The surface this nanobody covers on the ribonuclease VapC is made mostly of helices and the loops between them. It mixes hydrophobic side chains with charged ones, both acidic and basic.

Target sequence: MNFLLDTNVLSEAQRPTPSARALAWLDAIDEDRVFLSVASIAELRRGVALLDEGRRRSALAAWLANDLPARFGGRILPIDQAVAERWGDLMAESRKTGTALSAMDGFFAATALARELTLVTRNVKDFAPFGVALLNPWED

Starting nanobody: EVKLVESGGGLVQPGGSLRLSCAASGSKSIMITMGWYRQTPGKQRDLVADISSSGTTYYGDSVKGRFTISRDNTKNTVYLQMNSLKPEDTAVYYCYGRNYLGHIYWGQGTQVTVSS

The predicted pose of the binder on its target:
């Protein structure tokens, strides 16, 4: 079973007091089964750019630029043509059925569907209507 | 559950040596970074030394040349060789480890006392 993390799961590890259950899940799984999307890189980079200059901003910028790419390598997945096509289908489905799906959540759902990954997220309700395999590490 | 277990602290005379070790258990992945902070009563923790999984080291100015950090990635363990110890090195030494997502774990601390 291979996992795609949404950005909130990745950010949880950075919190001073993360959920003990979510952290235990992250520590117990094989790192090689964990995938990220470039959508998370975009969200994290935006978050860094919004921070005031200082030690915290510099540390997060370095982690994002150096540590994550070095550790994950090819497990940081692009928004390629297959993902883009799935995304288009999901956004149309969202509109036709009136079920809300943000553009960014659409990319996570599309990546999970195109690459047959389990999407790891706290927000299971946001994705459930779209047929994505889901896991919430905060809850059972 | 990840746990960091320190050992090797104790009482030593000025000019003496101690070797600290810290093993990380409960993780399938090796830590990106491992090292030590130290704290004296009433003060904030100070970074003593750390070492990346690739072997890149950092030392605080007050310990350069006297302390040597190393690690064994197969055991997920970090070592601190502390030589030429001074009374100013007296503190609780806390192991830390940073996991593959950047979360930081702390050990419970081990007392190092350098008596004059």
């Amino acid at each position: 079973m291979n996992f795609l993390l949404d950005t909130n799961v990745l950010s949880e590890a950075q919190r001073p007091t993360p959920s003990a259950r979510a952290l235990a899940w992250l520590d117990a799984i094989d790192e090689d089964r964990v995938f990220l999307s470039v959508a998370s890189i975009a969200e994290l980079r935006r978050g860094v750019a919004l921070l005031d200059e200082g030690r915290r901003r510099s540390a997060l910028a370095a982690w994002l630029a150096n540590d994550l790419p070095a550790r994950f390598g090819g497990r940081i997945l692009p928004i390629d043509q297959a993902v883009a096509e799935r995304w288009g289908d999901l956004m149309a489905e969202s509109r036709k059925t009136g079920t809300a799906l943000s553009a960014m959540d659409g990319f996570f759902a599309a990546t999970a569907l195109a690459r047959e990954l389990t999407l790891v997220t706290r927000n299971v309700k946001d994705f459930a209507p779209f047929g994505v395999a889901l896991l919430n590490p905060w809850e059972d | 559950e990840v746990k960091l277990v320190e050992s090797g602290g104790g009482l030593v005379q000025p000019g003496g040596s101690l070797r600290l070790s810290c093993a990380a258990s409960g993780s399938k992945s090796i830590m990106i970074t491992m090292g030590w902070y130290r704290q004296t009563p009433g003060k904030q923790r100070d970074l003593v030394a750390d070492i990346s999984s690739s072997g890149t080291t950092y030392y605080g100015d007050s310990v350069k040349g006297r302390f040597t950090i190393s690690r064994d990635n197969t055991k997920n363990t970090v070592y601190l060789q502390m030589n030429s110890l001074k009374p100013e090195d007296t503190a609780v030494y806390y192991c830390y480890g940073r996991n593959y997502l950047g979360h930081i774990y702390w050990g419970q601390g081990t007392q190092v006392t350098v008596s004059s």

Residues are numbered sequentially along each chain, rather than by an antibody scheme. All structures and binding effects here are model predictions, and experiments might show something different. Each round makes one mutation in the nanobody and compares it with the baseline, the best design so far.

## Round 1: Arg98Phe

Problem: Arg98, in CDR3, only grazes the target's Asp67. Is Arg98Phe an upgrade?

Solution: No, it is a predicted downgrade, and the baseline stays. The variant has no reliable binding pose. A neutral ring may be a poor substitute for a flexible positive side chain near an aspartate.

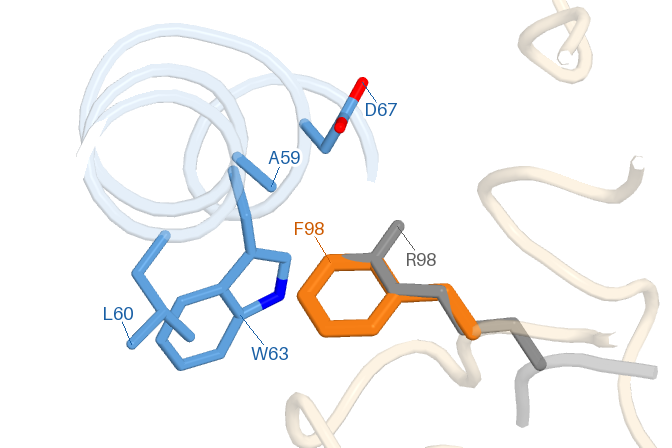
Arg98Phe near target Ala59, Leu60, Trp63 and Asp67, with the old side chain gray, the new one orange and target residues blue. The close-ups each come from a single predicted structure, whose polar contacts are dashed; the discussion ignores those that don't recur across predictions.

## Round 2: Leu101Phe

Problem: Leu101, in CDR3, rests against target Leu10, Ala13, Leu26 and Phe72, and its backbone hydrogen-bonds to Gln14. Would you expect Leu101Phe to destabilise the complex?

Solution: No, the complex is predicted to be more stable, and this becomes the baseline. Phenylalanine keeps the backbone bond and packs against target Ala13, Leu23, Leu26 and Asp27. Its ring probably fills this largely hydrophobic patch better.

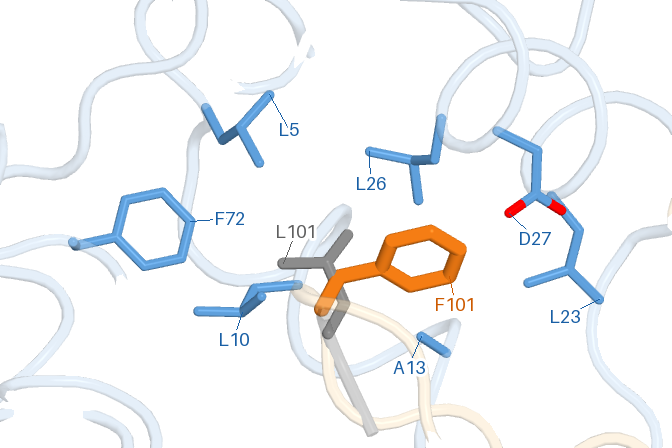
Leu101Phe among target Leu10, Ala13, Leu23, Leu26, Asp27 and Phe72.

## Round 3: Arg98Tyr

Problem: Arg98 now lightly brushes target Gln14, Trp63 and Asp67. Is Arg98Tyr bad news for binding?

Solution: Yes, predicted binding suffers badly, so arginine stays. No dependable pose emerges. Both aromatic replacements do worse, suggesting that arginine's charge or flexibility matters more than its faint contacts imply.

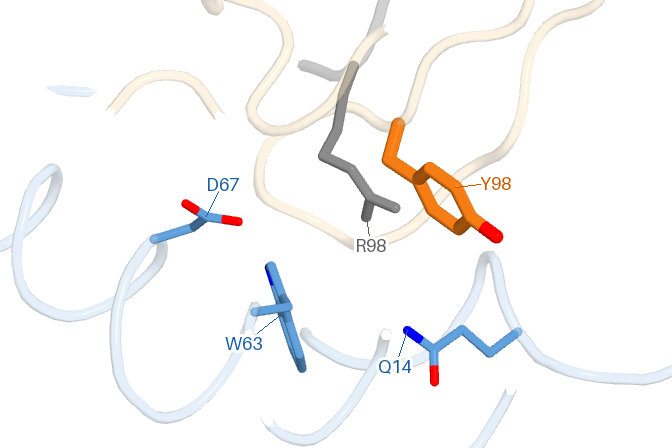
Arg98Tyr beside target Gln14, Trp63 and Asp67.

## Round 4: Ser53Arg

Problem: Ser53, in CDR2, makes marginal contact with target Arg71. How does Ser53Arg look for binding?

Solution: Very poor: modelled binding deteriorates sharply, and we keep serine. The variant cannot be placed with confidence. A long cation next to the target's arginine could bring both crowding and repulsion.

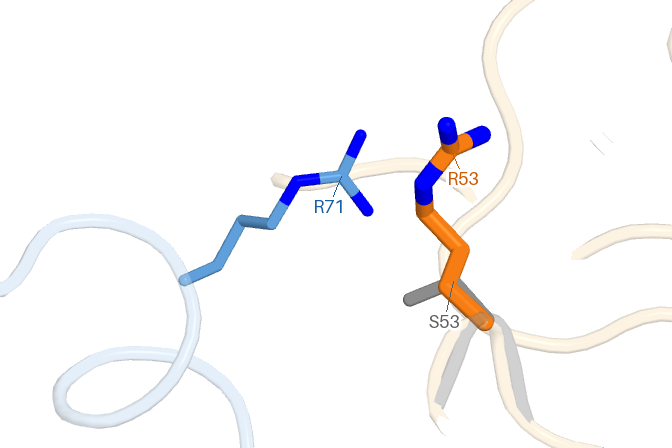
Ser53Arg near target Arg71, with the variant laid onto the earlier design's pose.

## Round 5: Phe101Trp

Problem: Phe101 lies against target Ala13, Leu23, Leu26 and Asp27, with a backbone bond to Gln14. Should we expect Phe101Trp to boost binding?

Solution: No, expect a steep decline, so phenylalanine remains. The pose becomes uncertain. The patch seems to have a size limit, accommodating one ring but not tryptophan's fused pair.

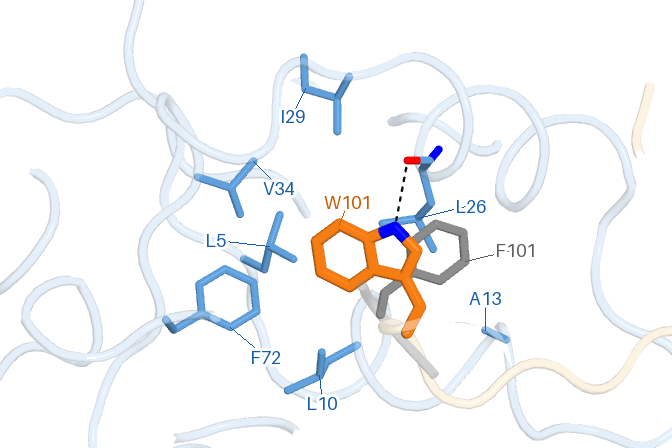
Phe101Trp among target Leu5, Leu10, Ala13, Leu26, Ile29 and Phe72.

## Round 6: Lys28Gln

Problem: Lys28, in CDR1, touches target Ala28 and Ile29 and shares a backbone-to-backbone hydrogen bond with Asp27. Would Lys28Gln hurt the binder's grip?

Solution: Yes, it is predicted to weaken binding greatly, and lysine stays. No trustworthy pose is found. Glutamine could make the same backbone bond, so the cause may be the loss of positive charge beside an acidic target loop.

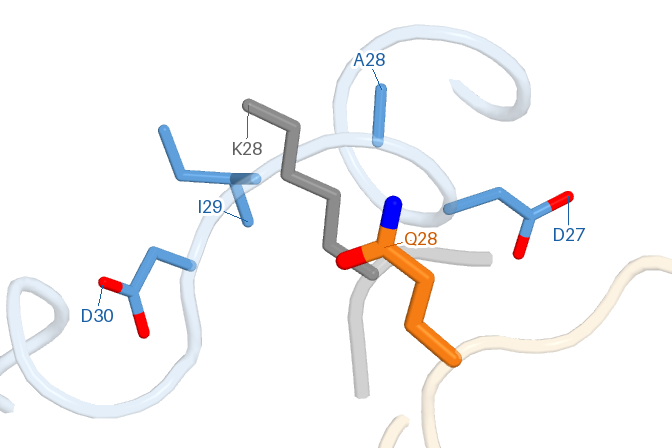
Lys28Gln alongside target Asp27, Ala28, Ile29 and Asp30.

## Round 7: His103Met

Problem: His103, in CDR3, hydrogen-bonds to the backbone of target Ala13 and leans on Pro18 and Leu23. Is His103Met an upgrade?

Solution: No, the prediction is a downgrade, leaving the baseline unchanged. Methionine meets target Ala13, Leu23, Leu26 and Asp27, and the pose shifts. Binder Lys28 trades its contacts with target Asp27 and Ala28 for salt bridges to Asp30 and Asp32. These apparently cannot make up for histidine's hydrogen bond, which methionine cannot donate.

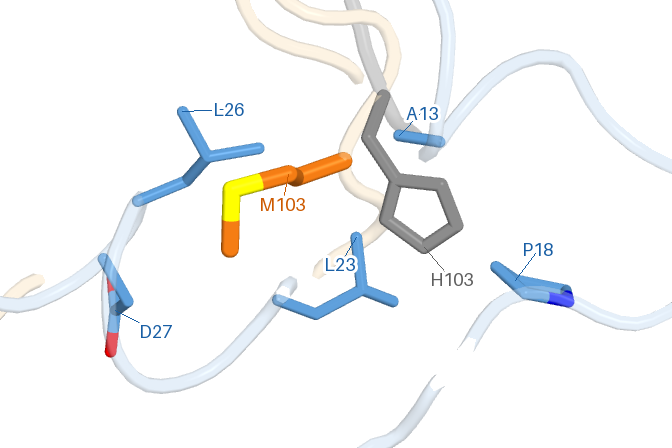
His103Met near target Ala13, Pro18, Leu23, Leu26 and Asp27.

## Round 8: Gly26Pro

Problem: Gly26, in CDR1, scarcely reaches target Asp27. Would you expect Gly26Pro to destabilise the complex?

Solution: Yes, severe destabilisation is predicted, and glycine is retained. There is no convincing pose. Contacts explain little here, but proline's rigid backbone may deny the loop a shape that glycine allows.

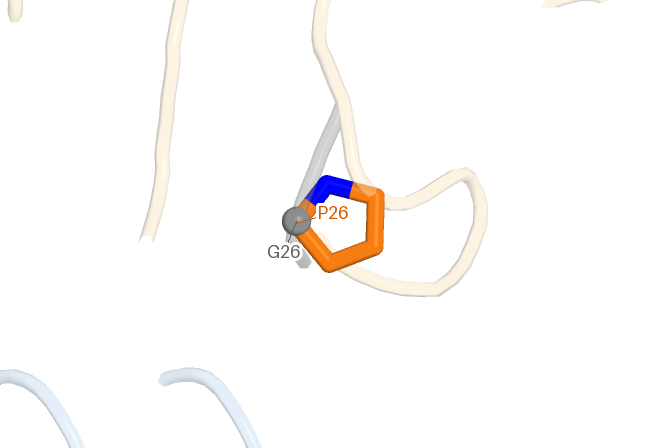
Gly26Pro laid onto the earlier design's pose, with no target residue close enough to draw.

## Round 9: Gly102Leu

Problem: Gly102, in CDR3, just skims target Gln14 and Trp63. Is Gly102Leu bad news for binding?

Solution: No, good news: predicted binding rises, and we carry the mutation forward. Leucine packs against both residues, plausibly covering a hydrophobic face that glycine leaves exposed. The pose also shifts. Binder Ile32 reaches target Asp67, and binder Asp50 and Tyr58 engage target Arg55, while binder Val2 and Lys28 lose contacts with target Asp27.

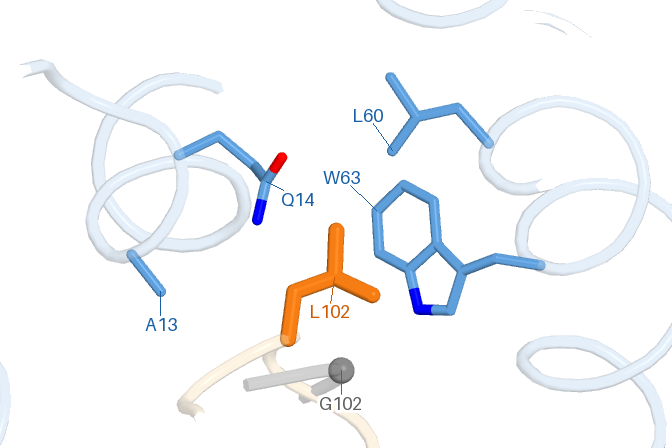
Gly102Leu beside target Ala13, Gln14, Leu60 and Trp63.

## Round 10: Asp50Trp

Problem: Asp50, in CDR2, forms a salt bridge with target Arg55. How does Asp50Trp look for binding?

Solution: Very poor, with a large predicted loss, so aspartate stays. The variant finds no well-defined pose. Tryptophan removes the charge pairing and adds considerable bulk, and either could be responsible.

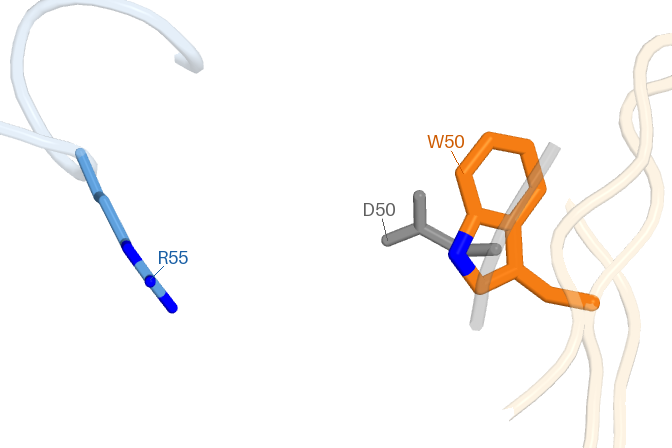
Asp50Trp next to target Arg55.

## Round 11: Ile32Phe

Problem: Ile32, in CDR1, sits against target Asp67. Should we expect Ile32Phe to boost binding?

Solution: No, expect a decline, and the baseline holds. The ring reaches target Trp63 as well as Asp67, but binder Asp50 loses its salt bridge to target Arg55. The extra bulk may nudge the neighbouring interface out of place.

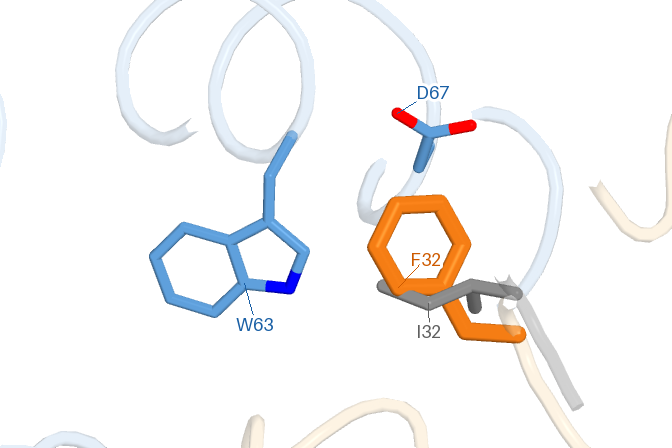
Ile32Phe by target Trp63 and Asp67.

## Round 12: Lys28Arg

Problem: In the current pose, Lys28 has only a glancing contact with target Asp30. Would Lys28Arg hurt the binder's grip?

Solution: Yes, computed binding weakens, so we keep lysine. Arginine hydrogen-bonds to the backbone of target Ile29 and forms a salt bridge with Glu31, while binder Ser29 loses its bond to that glutamate. Positive charge alone seems insufficient, perhaps because arginine competes with its neighbour.

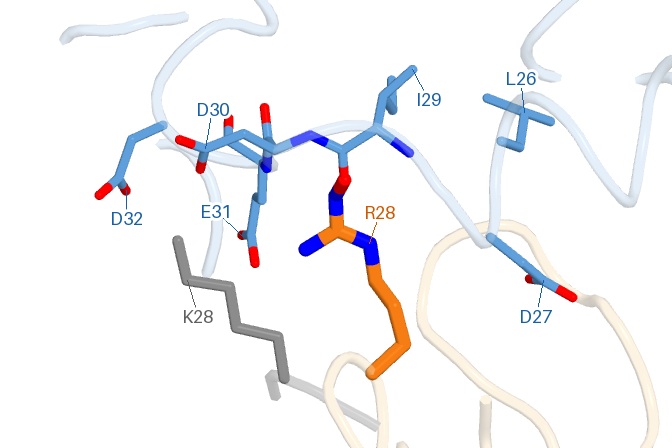
Lys28Arg near target Asp27, Ile29, Asp30, Glu31 and Asp32.

## Round 13: Ser29Asn

Problem: Ser29, in CDR1, hydrogen-bonds to target Glu31. Is Ser29Asn an upgrade?

Solution: Yes, a predicted upgrade, and our new baseline. Asparagine packs against target Glu31 and bonds to the backbone at Asp27, Ile29 and Glu31. Binder Val2 and Ser27 also engage target Asp27, although binder Asp50 and Tyr58 release target Arg55. The amide, both a donor and an acceptor, probably suits this exposed stretch of backbone.

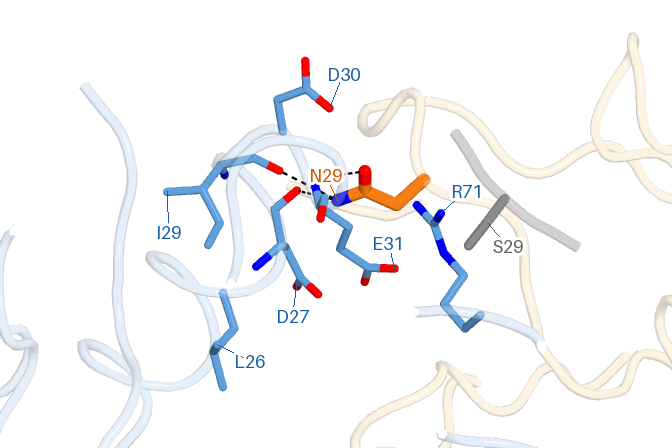
Ser29Asn near target Asp27, Ile29, Asp30, Glu31 and Arg71.

## Round 14: Tyr100His

Problem: Tyr100, in CDR3, presses against target Asp67 and Arg71, and its backbone hydrogen-bonds to Trp63. Would you expect Tyr100His to destabilise the complex?

Solution: Yes, a less stable complex is predicted, and tyrosine stays. Histidine keeps the backbone bond, hydrogen-bonds to target Glu31 and touches Arg71 and Phe72. Binder Asn29 turns to target Arg71 and, along with Val2 and Ser27, lets go of target Asp27. That disruption may outweigh the gains.

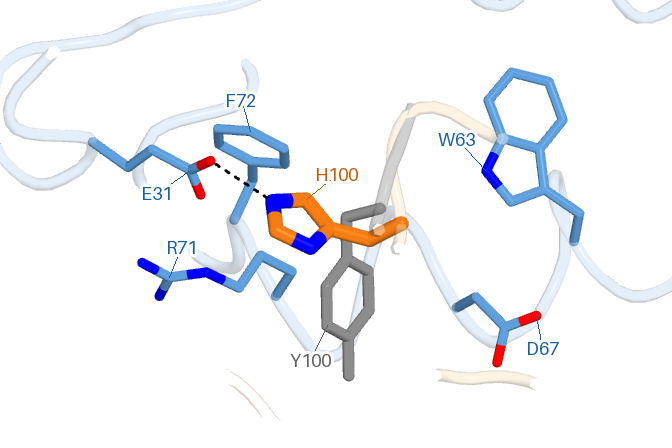
Tyr100His among target Glu31, Trp63, Asp67, Arg71 and Phe72.

## Round 15: Ile32Leu

Problem: Ile32 still packs against target Asp67. Is Ile32Leu bad news for binding?

Solution: No, good news: modelled binding rises, and leucine joins the baseline. It touches the same aspartate, so the contacts do not explain the gain. Branching farther from the backbone may give an easier fit without phenylalanine's bulk.

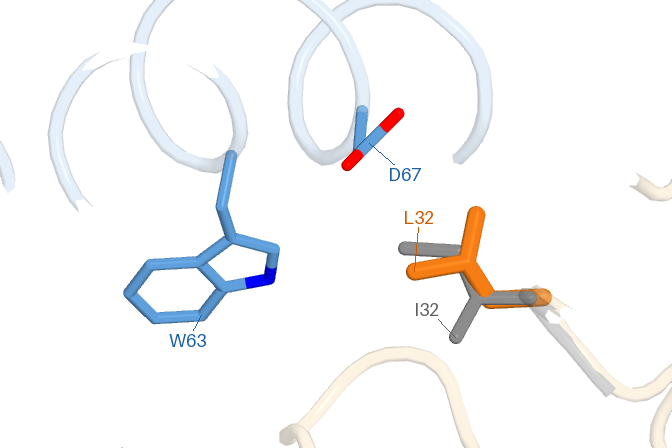
Ile32Leu by target Trp63 and Asp67.

## Round 16: Tyr100Phe

Problem: Tyr100 retains its contacts with target Asp67 and Arg71 and its backbone bond to Trp63. How does Tyr100Phe look for binding?

Solution: Poor: predicted binding deteriorates, and we keep tyrosine. Phenylalanine preserves those contacts and adds packing against target Trp63, Leu68 and Phe72. Binder Lys28 gains contacts, but binder Ser27 loses its bond to target Asp27, as it does with histidine at position 100. Tyrosine's hydroxyl may suit the charged surroundings, though no specific bond demonstrates this.

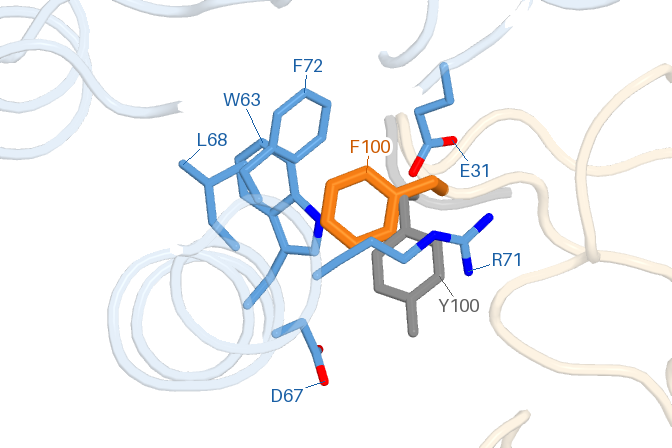
Tyr100Phe among target Glu31, Trp63, Asp67, Leu68, Arg71 and Phe72.

## What this target wants

The best design is the round 15 baseline, carrying Ser29Asn, Ile32Leu, Leu101Phe and Gly102Leu. It has a confidently modelled interface and is predicted to bind far better than the starting nanobody.

Final sequence: EVKLVESGGGLVQPGGSLRLSCAASGSKNIMLTMGWYRQTPGKQRDLVADISSSGTTYYGDSVKGRFTISRDNTKNTVYLQMNSLKPEDTAVYYCYGRNYFLHIYWGQGTQVTVSS

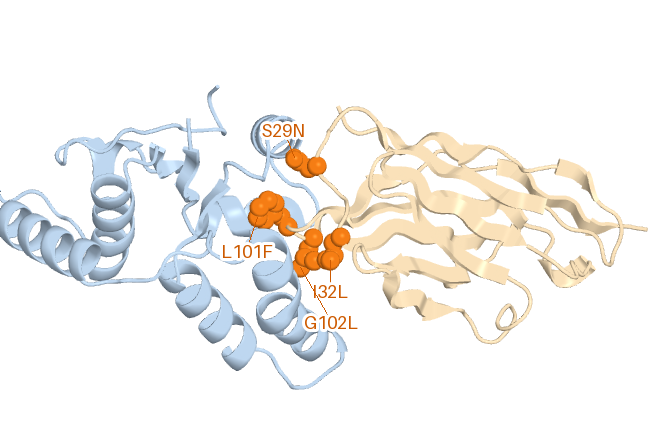
The whole final complex, with the target pale blue, the binder pale orange and side chains that differ from the start as orange spheres.

The predictions favor a CDR3 with well-fitted hydrophobic side chains between polar ones. Phenylalanine at 101 ends up against target Leu5, Leu10, Leu26, Glu31 and Phe72, while leucine at 102 covers Gln14 and Trp63. On either side, the models prefer tyrosine at 100, against target Asp67 and Arg71, and histidine at 103, bonded to the backbone of target Ala13. Binder Tyr105, never varied, hydrogen-bonds to target Asp27.

In CDR1, they favor asparagine at 29 to bond with the target's loop backbone, lysine at 28 near its acidic residues, and leucine at 32 against target Asp67.

They disfavor aromatic rings at binder positions 32, 50 and 98, tryptophan at 101, arginine at 53 and proline at 26. Residues with little direct contact can still be costly to replace, and extra contacts do not guarantee better predicted binding.